# Minibinder mutations against a PqqD family protein

The target was a PqqD family protein from Betaproteobacteria.

Target sequence: MKVSIPDSVLSTELHDEGVLLNLETGEYFGLDGVGMEMWKLLRANGDVGAARAALLEQYDVAEDVLAKDLDELIAKLAERKLLVVADE

Starting minibinder: SRMAVRKYAKKMRKILSEVETGKIEFTPEVIAELTYLLKKIVEEGGTQELIDELLYRFGKLILAQ

Computed backbone of the complex, before any changes:
């Protein structure tokens, strides 16, 4: 599964939290530290499988729990136009 | 243009200061105006340093809600 970040989406990190803001739509979303790490990996590599693999190396968590959390974040950000999910 | 960037930045800094000091509320309307001003600064070629400063202050207010 692949994702892309629209050019209009800006991000800023504030201590262990972050904010995403879409300048075209005005949509925004606050992220905790884990969410910011997830987003940074998705931004760096649009391949969700690669992002999940990298997170599993960082966090002591079951793979199915991490995959569910990552999928939920992707769904929330897609709903707010802060990322785009591609089929191919 | 540099003059347009300075104009928008001045407006944005004023609004940010007023929210930060409690002179105005951080309403959806204020958020929309701040978003518009930041968009205009980006479009007019504002420096990354300026954009980072303003986005940091704006994001801080968003997170404080």

All structures and binding effects described here were computed, not measured.

## 1. K60V and I62F

The candidate carrying K60V and I62F ranked far lower than the starting design. On binder helix 3, Lys60 had rested against target Leu14, a contact the shorter valine lost. Phe62 still met target Val19 and Tyr28, but binder Gln65 lost its hydrogen bond to Tyr28, and binder Leu55 left target Ser11. The start remained the working design.

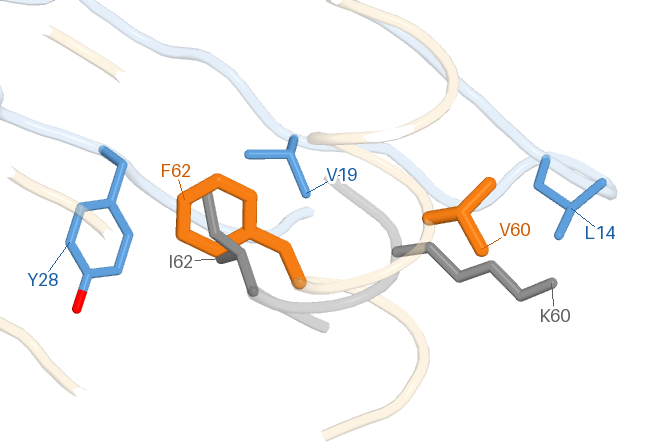
I62F and K60V beside target Leu14, Val19 and Tyr28, with old side chains gray, new ones orange and target residues blue. Each close-up shows one of several predicted models, with close polar atoms joined by dashes; the discussion ignores those that don't recur across predictions.

## 2. I51T and Y56W

I51T with Y56W brought a large predicted loss. Thr51 gave up isoleucine's faint contact with target Leu10, while Trp56 lay against target Leu14 as tyrosine had. Binder Ile62 and Leu63 lost target Val19 and Leu14, respectively, perhaps because the bigger ring changed how helix 3 sat.

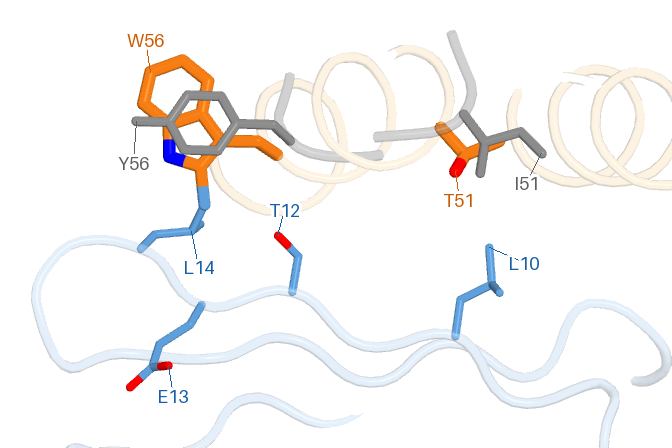
Y56W and I51T with target Leu10, Thr12, Glu13 and Leu14.

## 3. K60Y and I62T

Together, K60Y and I62T were predicted to be damaging. Tyr60 only grazed target Leu14, and the smaller, more polar Thr62 kept target Tyr28 but lost Val19. The hydrogen bond from binder Gln65 also disappeared. New contacts with target Gly26 and Leu21 apparently did not compensate.

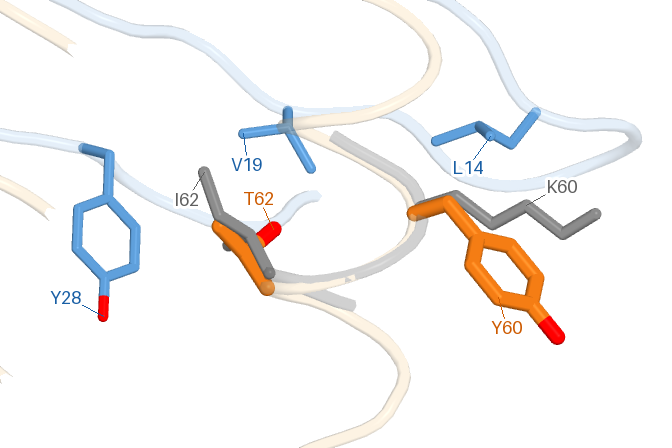
I62T and K60Y near target Leu14, Val19 and Tyr28.

## 4. T35F and I62M

The predicted effect of T35F and I62M was strongly negative. Thr35, on binder helix 2, had touched target Leu23, and Ile62 had covered target Val19 and Tyr28. The candidate could not be placed reliably on the target, so crowding by the new ring is only a guess.

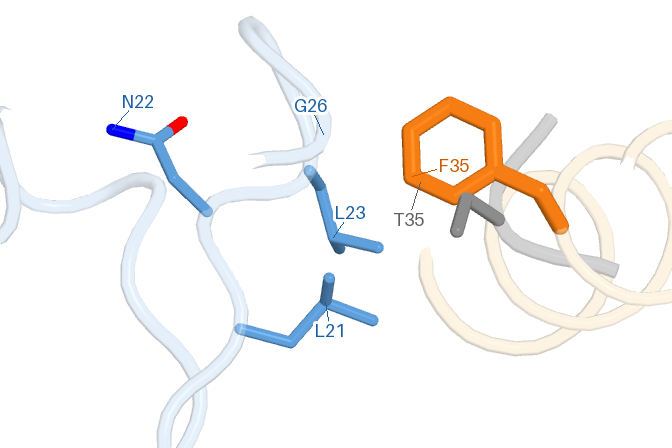
T35F with target Leu21, Asn22, Leu23 and Gly26.

## 5. L38V and Y56M

With L38V and Y56M, the candidate ranked far lower. Binder Leu38 and Tyr56 had leaned on target Leu23 and Leu14, respectively. Smaller side chains may have thinned the hydrophobic contact on both helices, but there was no dependable model of the complex to check.

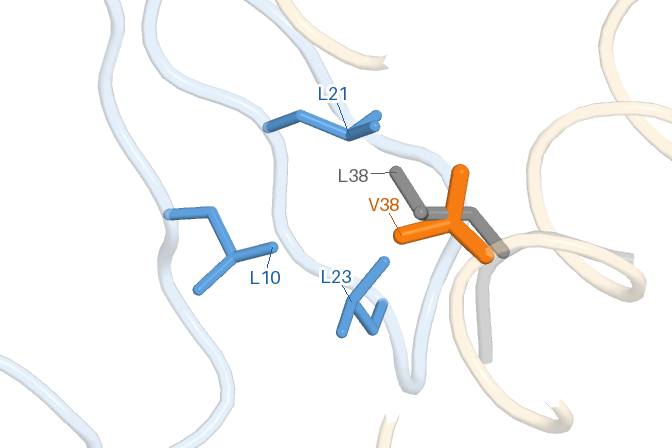
L38V beside target Leu10, Leu21 and Leu23.

## 6. T35V and G59I

T35V and G59I were predicted to be highly damaging. Valine roughly preserved the shape of binder Thr35, which lay against target Leu23. Binder Gly59 had skimmed target Thr12, Leu14 and Val19, where isoleucine may have lacked room. The binding arrangement became too uncertain to confirm this.

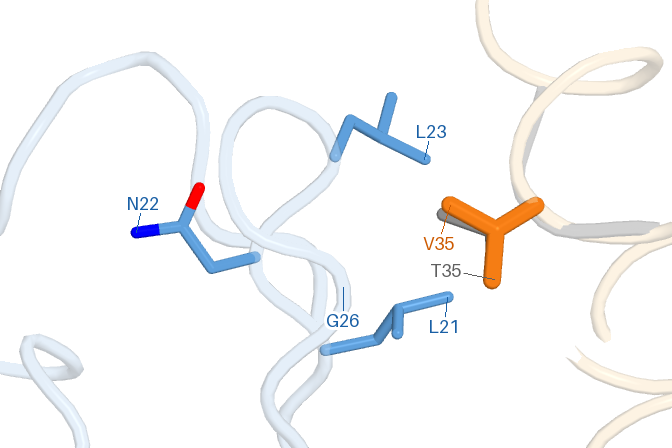
T35V near target Leu21, Asn22, Leu23 and Gly26.

## 7. A4K and I62L

A4K with I62L brought a predicted gain, and this candidate became the working design. Position 4, on binder helix 1, had no stable target contact before or after. Leu62 covered target Val19 and Tyr28 just as isoleucine had. Its different branching may have fitted better, but the contacts did not explain the gain, and neither mutation was tested alone.

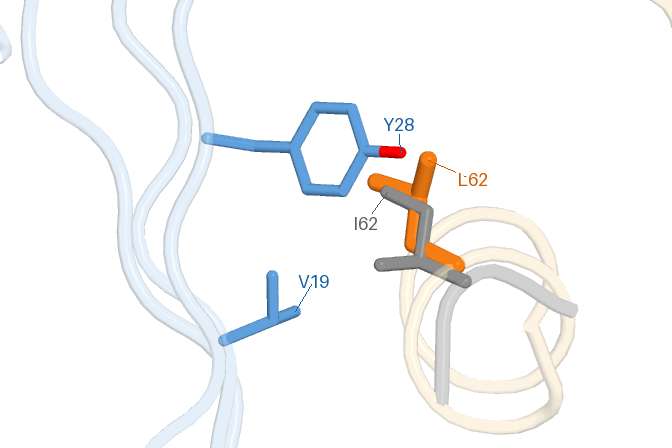
I62L with target Val19 and Tyr28.

## 8. L55K and F58M

The candidate with L55K and F58M ranked far lower than the new working design. Binder Leu55 had spanned target Leu10, Ser11 and Thr12, whereas lysine offered only a hydrogen bond to the Ser11 backbone. Met58 retained phenylalanine's contact with target Leu21, while binder Val42 left target Leu23 and binder Gln65 lost its hydrogen bond. The new polar bond was probably a poor trade for nonpolar packing.

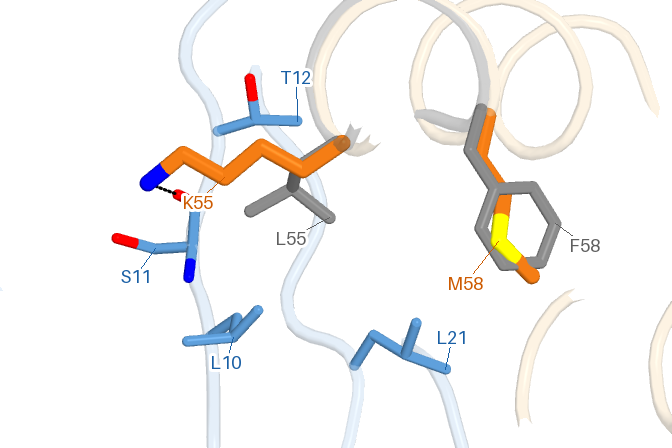
L55K and F58M beside target Leu10, Ser11, Thr12 and Leu21.

## 9. V42Y and G59L

A large predicted loss followed V42Y and G59L. Binder Val42 had sat against target Leu23, and binder Gly59 had brushed target Thr12 and Val19. Both mutations added bulk where space may have been tight, though no trustworthy complex emerged to show a clash.

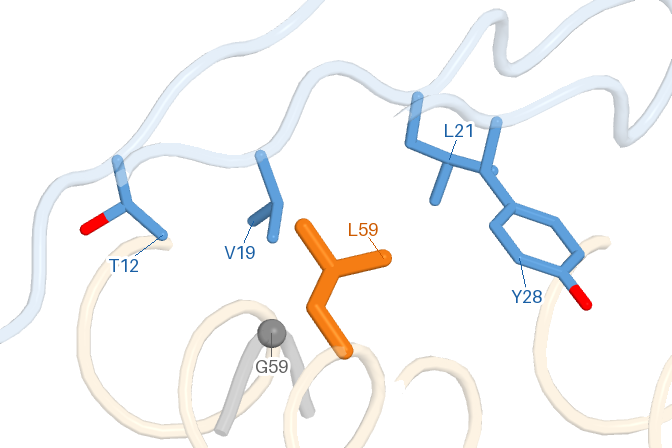
G59L among target Thr12, Val19, Leu21 and Tyr28.

## 10. L38S and K39I

L38S and K39I had a strongly negative predicted effect. Binder Leu38 had reached target Leu10 and Leu23, while binder Lys39 lay along Leu23 and formed a salt bridge with target Glu24. The candidate's placement was unresolved. Serine lacks leucine's nonpolar surface and isoleucine has no charge, so either could have contributed.

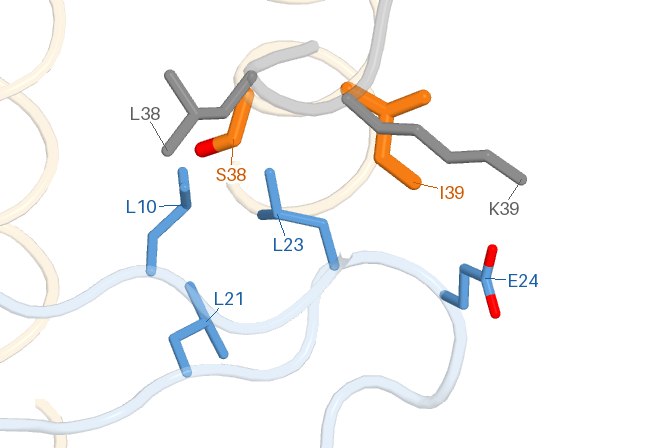
K39I and L38S with target Leu10, Leu21, Leu23 and Glu24.

## 11. V42L and Y56A

The V42L and Y56A candidate ranked lower. Despite being larger than valine, Leu42 made only glancing contact with target Leu23. Ala56 just reached target Thr12 and Leu14, where tyrosine had pressed against Leu14. Binder Leu55 also left target Ser11, and the binder's Gln65 hydrogen bond was lost, suggesting a looser fit.

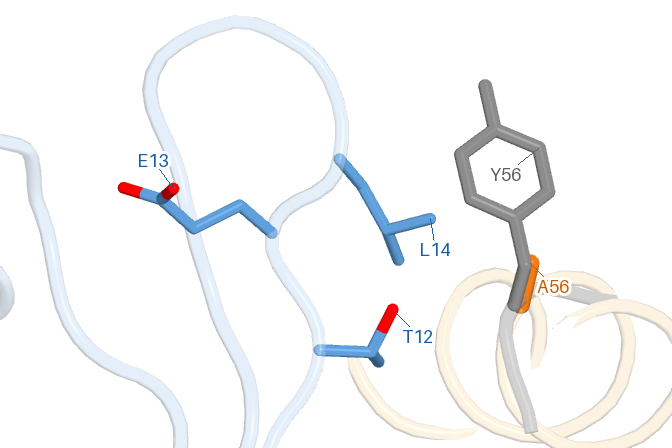
Y56A near target Thr12, Glu13 and Leu14.

## 12. K60L and L62Y

Pairing K60L with L62Y was predicted to be severely damaging. The original binder residues had covered target Leu14, Val19 and Tyr28, and their replacements yielded no credible bound arrangement. As with phenylalanine earlier, a ring at position 62 may have fitted poorly, but both candidates also removed Lys60.

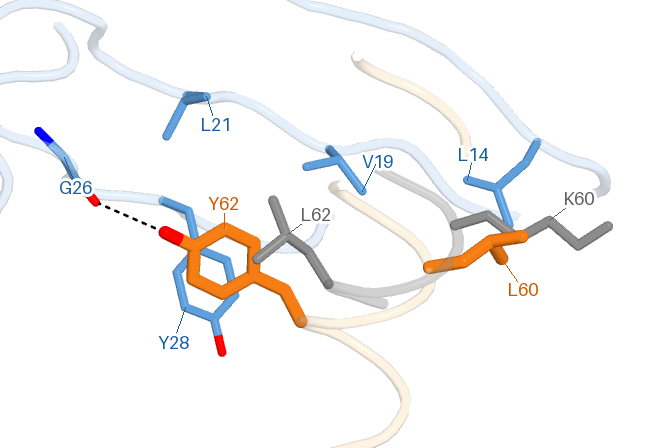
L62Y and K60L with target Leu14, Val19, Leu21 and Tyr28.

## 13. K39W and I51W

For K39W and I51W, the predicted effect was negative. Trp39 stayed against target Leu23 but forfeited the salt bridge to Glu24, while Trp51 met target Leu10 more fully than isoleucine had. The binder shifted, its Gln48 and Asp52 gaining hydrogen bonds to the target's Ser11 backbone and Thr12. Binder Val42 and Leu62 lost target Leu23 and Val19, respectively, so the shift seemingly cost more than it added.

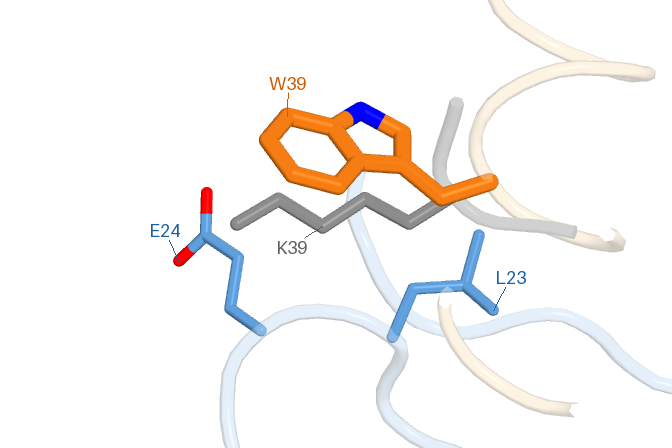
K39W beside target Leu23 and Glu24.

## 14. M3E and L16I

M3E and L16I were predicted to be advantageous, and both entered the working design. These positions on binder helix 1 made no lasting contact with the target before or after. An effect on the binder's own fold or charge is possible, but the contacts offered no explanation.

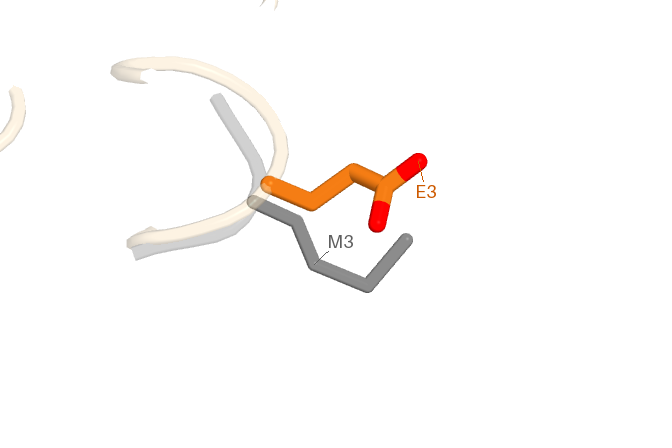
M3E, with no target residue near enough to be drawn.

## 15. K60R and Q65R

With K60R and Q65R, the candidate ranked lower than the updated working design. Arg60 preserved the contact with target Leu14, and Arg65, at the binder's end, still hydrogen-bonded to target Tyr28. The contacts left the loss unexplained, although arginine's length or the added positive charge might have mattered.

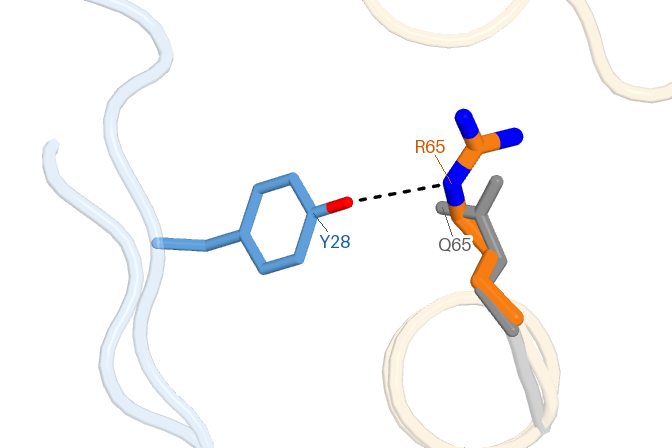
Q65R next to target Tyr28.

## 16. L62E and L63M

L62E and L63M produced a large predicted loss. Glu62 kept target Tyr28 but lost Val19, plausibly because a carboxylate suits that nonpolar spot poorly. Binder Leu63 had covered target Leu14, Gly18 and Val19, whereas methionine met Tyr28 instead. Binder Val42 moved from target Leu23 to Leu10, and binder Gln65 lost its hydrogen bond. New contacts from binder Asp52 and Leu55 apparently could not offset these changes.

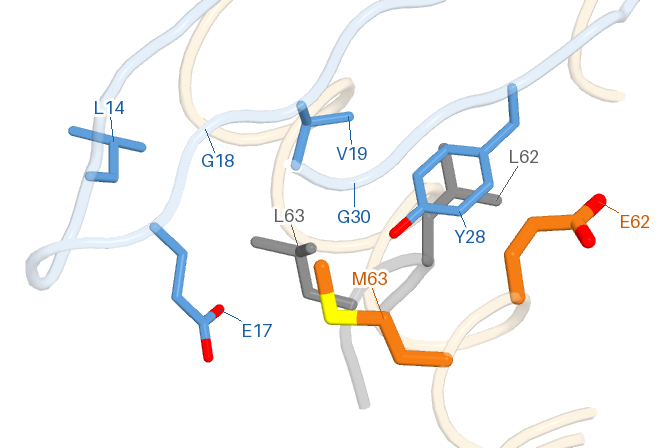
L63M and L62E with target Leu14, Gly18, Val19 and Tyr28.

## Final design

The best design was candidate 14, which carried M3E, A4K, L16I and I62L. It ranked far higher than the start, and its interface was predicted with confidence.

Final sequence: SREKVRKYAKKMRKIISEVETGKIEFTPEVIAELTYLLKKIVEEGGTQELIDELLYRFGKLLLAQ

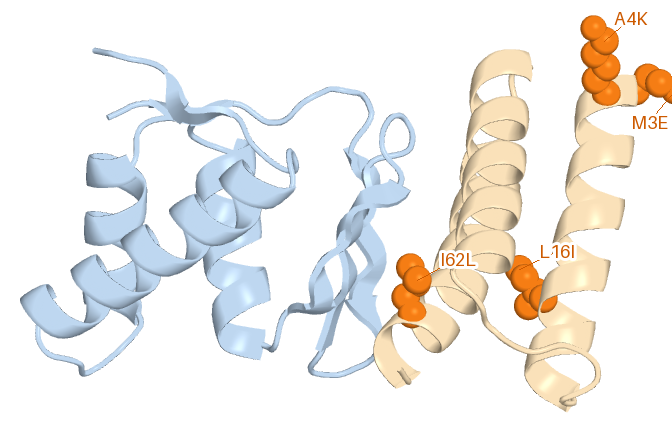
The final complex, with the target pale blue, the binder pale orange and side chains that differ from the start as orange spheres.

## What the target wants from a binder

The predictions favored a largely hydrophobic face on binder helices 2 and 3, laid across the target's strands and its Leu23 loop. On helix 2, Thr35, Leu38, Lys39 and Val42 gathered around target Leu23. Leucine at 38 also reached target Leu10, and lysine at 39 supplied a positive charge for target Glu24.

On helix 3, they favored nonpolar Leu55 against target Leu10 through Thr12, aromatic Tyr56 and long-chained Lys60 against target Leu14, and aromatic Phe58 against target Leu21. Aliphatic Leu62 and Leu63 shared target Val19, and the binder's polar Gln65 hydrogen-bonded to target Tyr28.

The predictions argued against bulk at binder position 59, smaller side chains at 38 or 56, charge at 55, polar or aromatic residues at 62, and replacing Lys39 or Lys60. New hydrogen bonds did not rescue candidates that lost existing packing. Because mutations always came in pairs, these single-position preferences remain inferences. Overall, the predictions favored preserving the interface chemistry, with conservative changes there and other variation away from the target.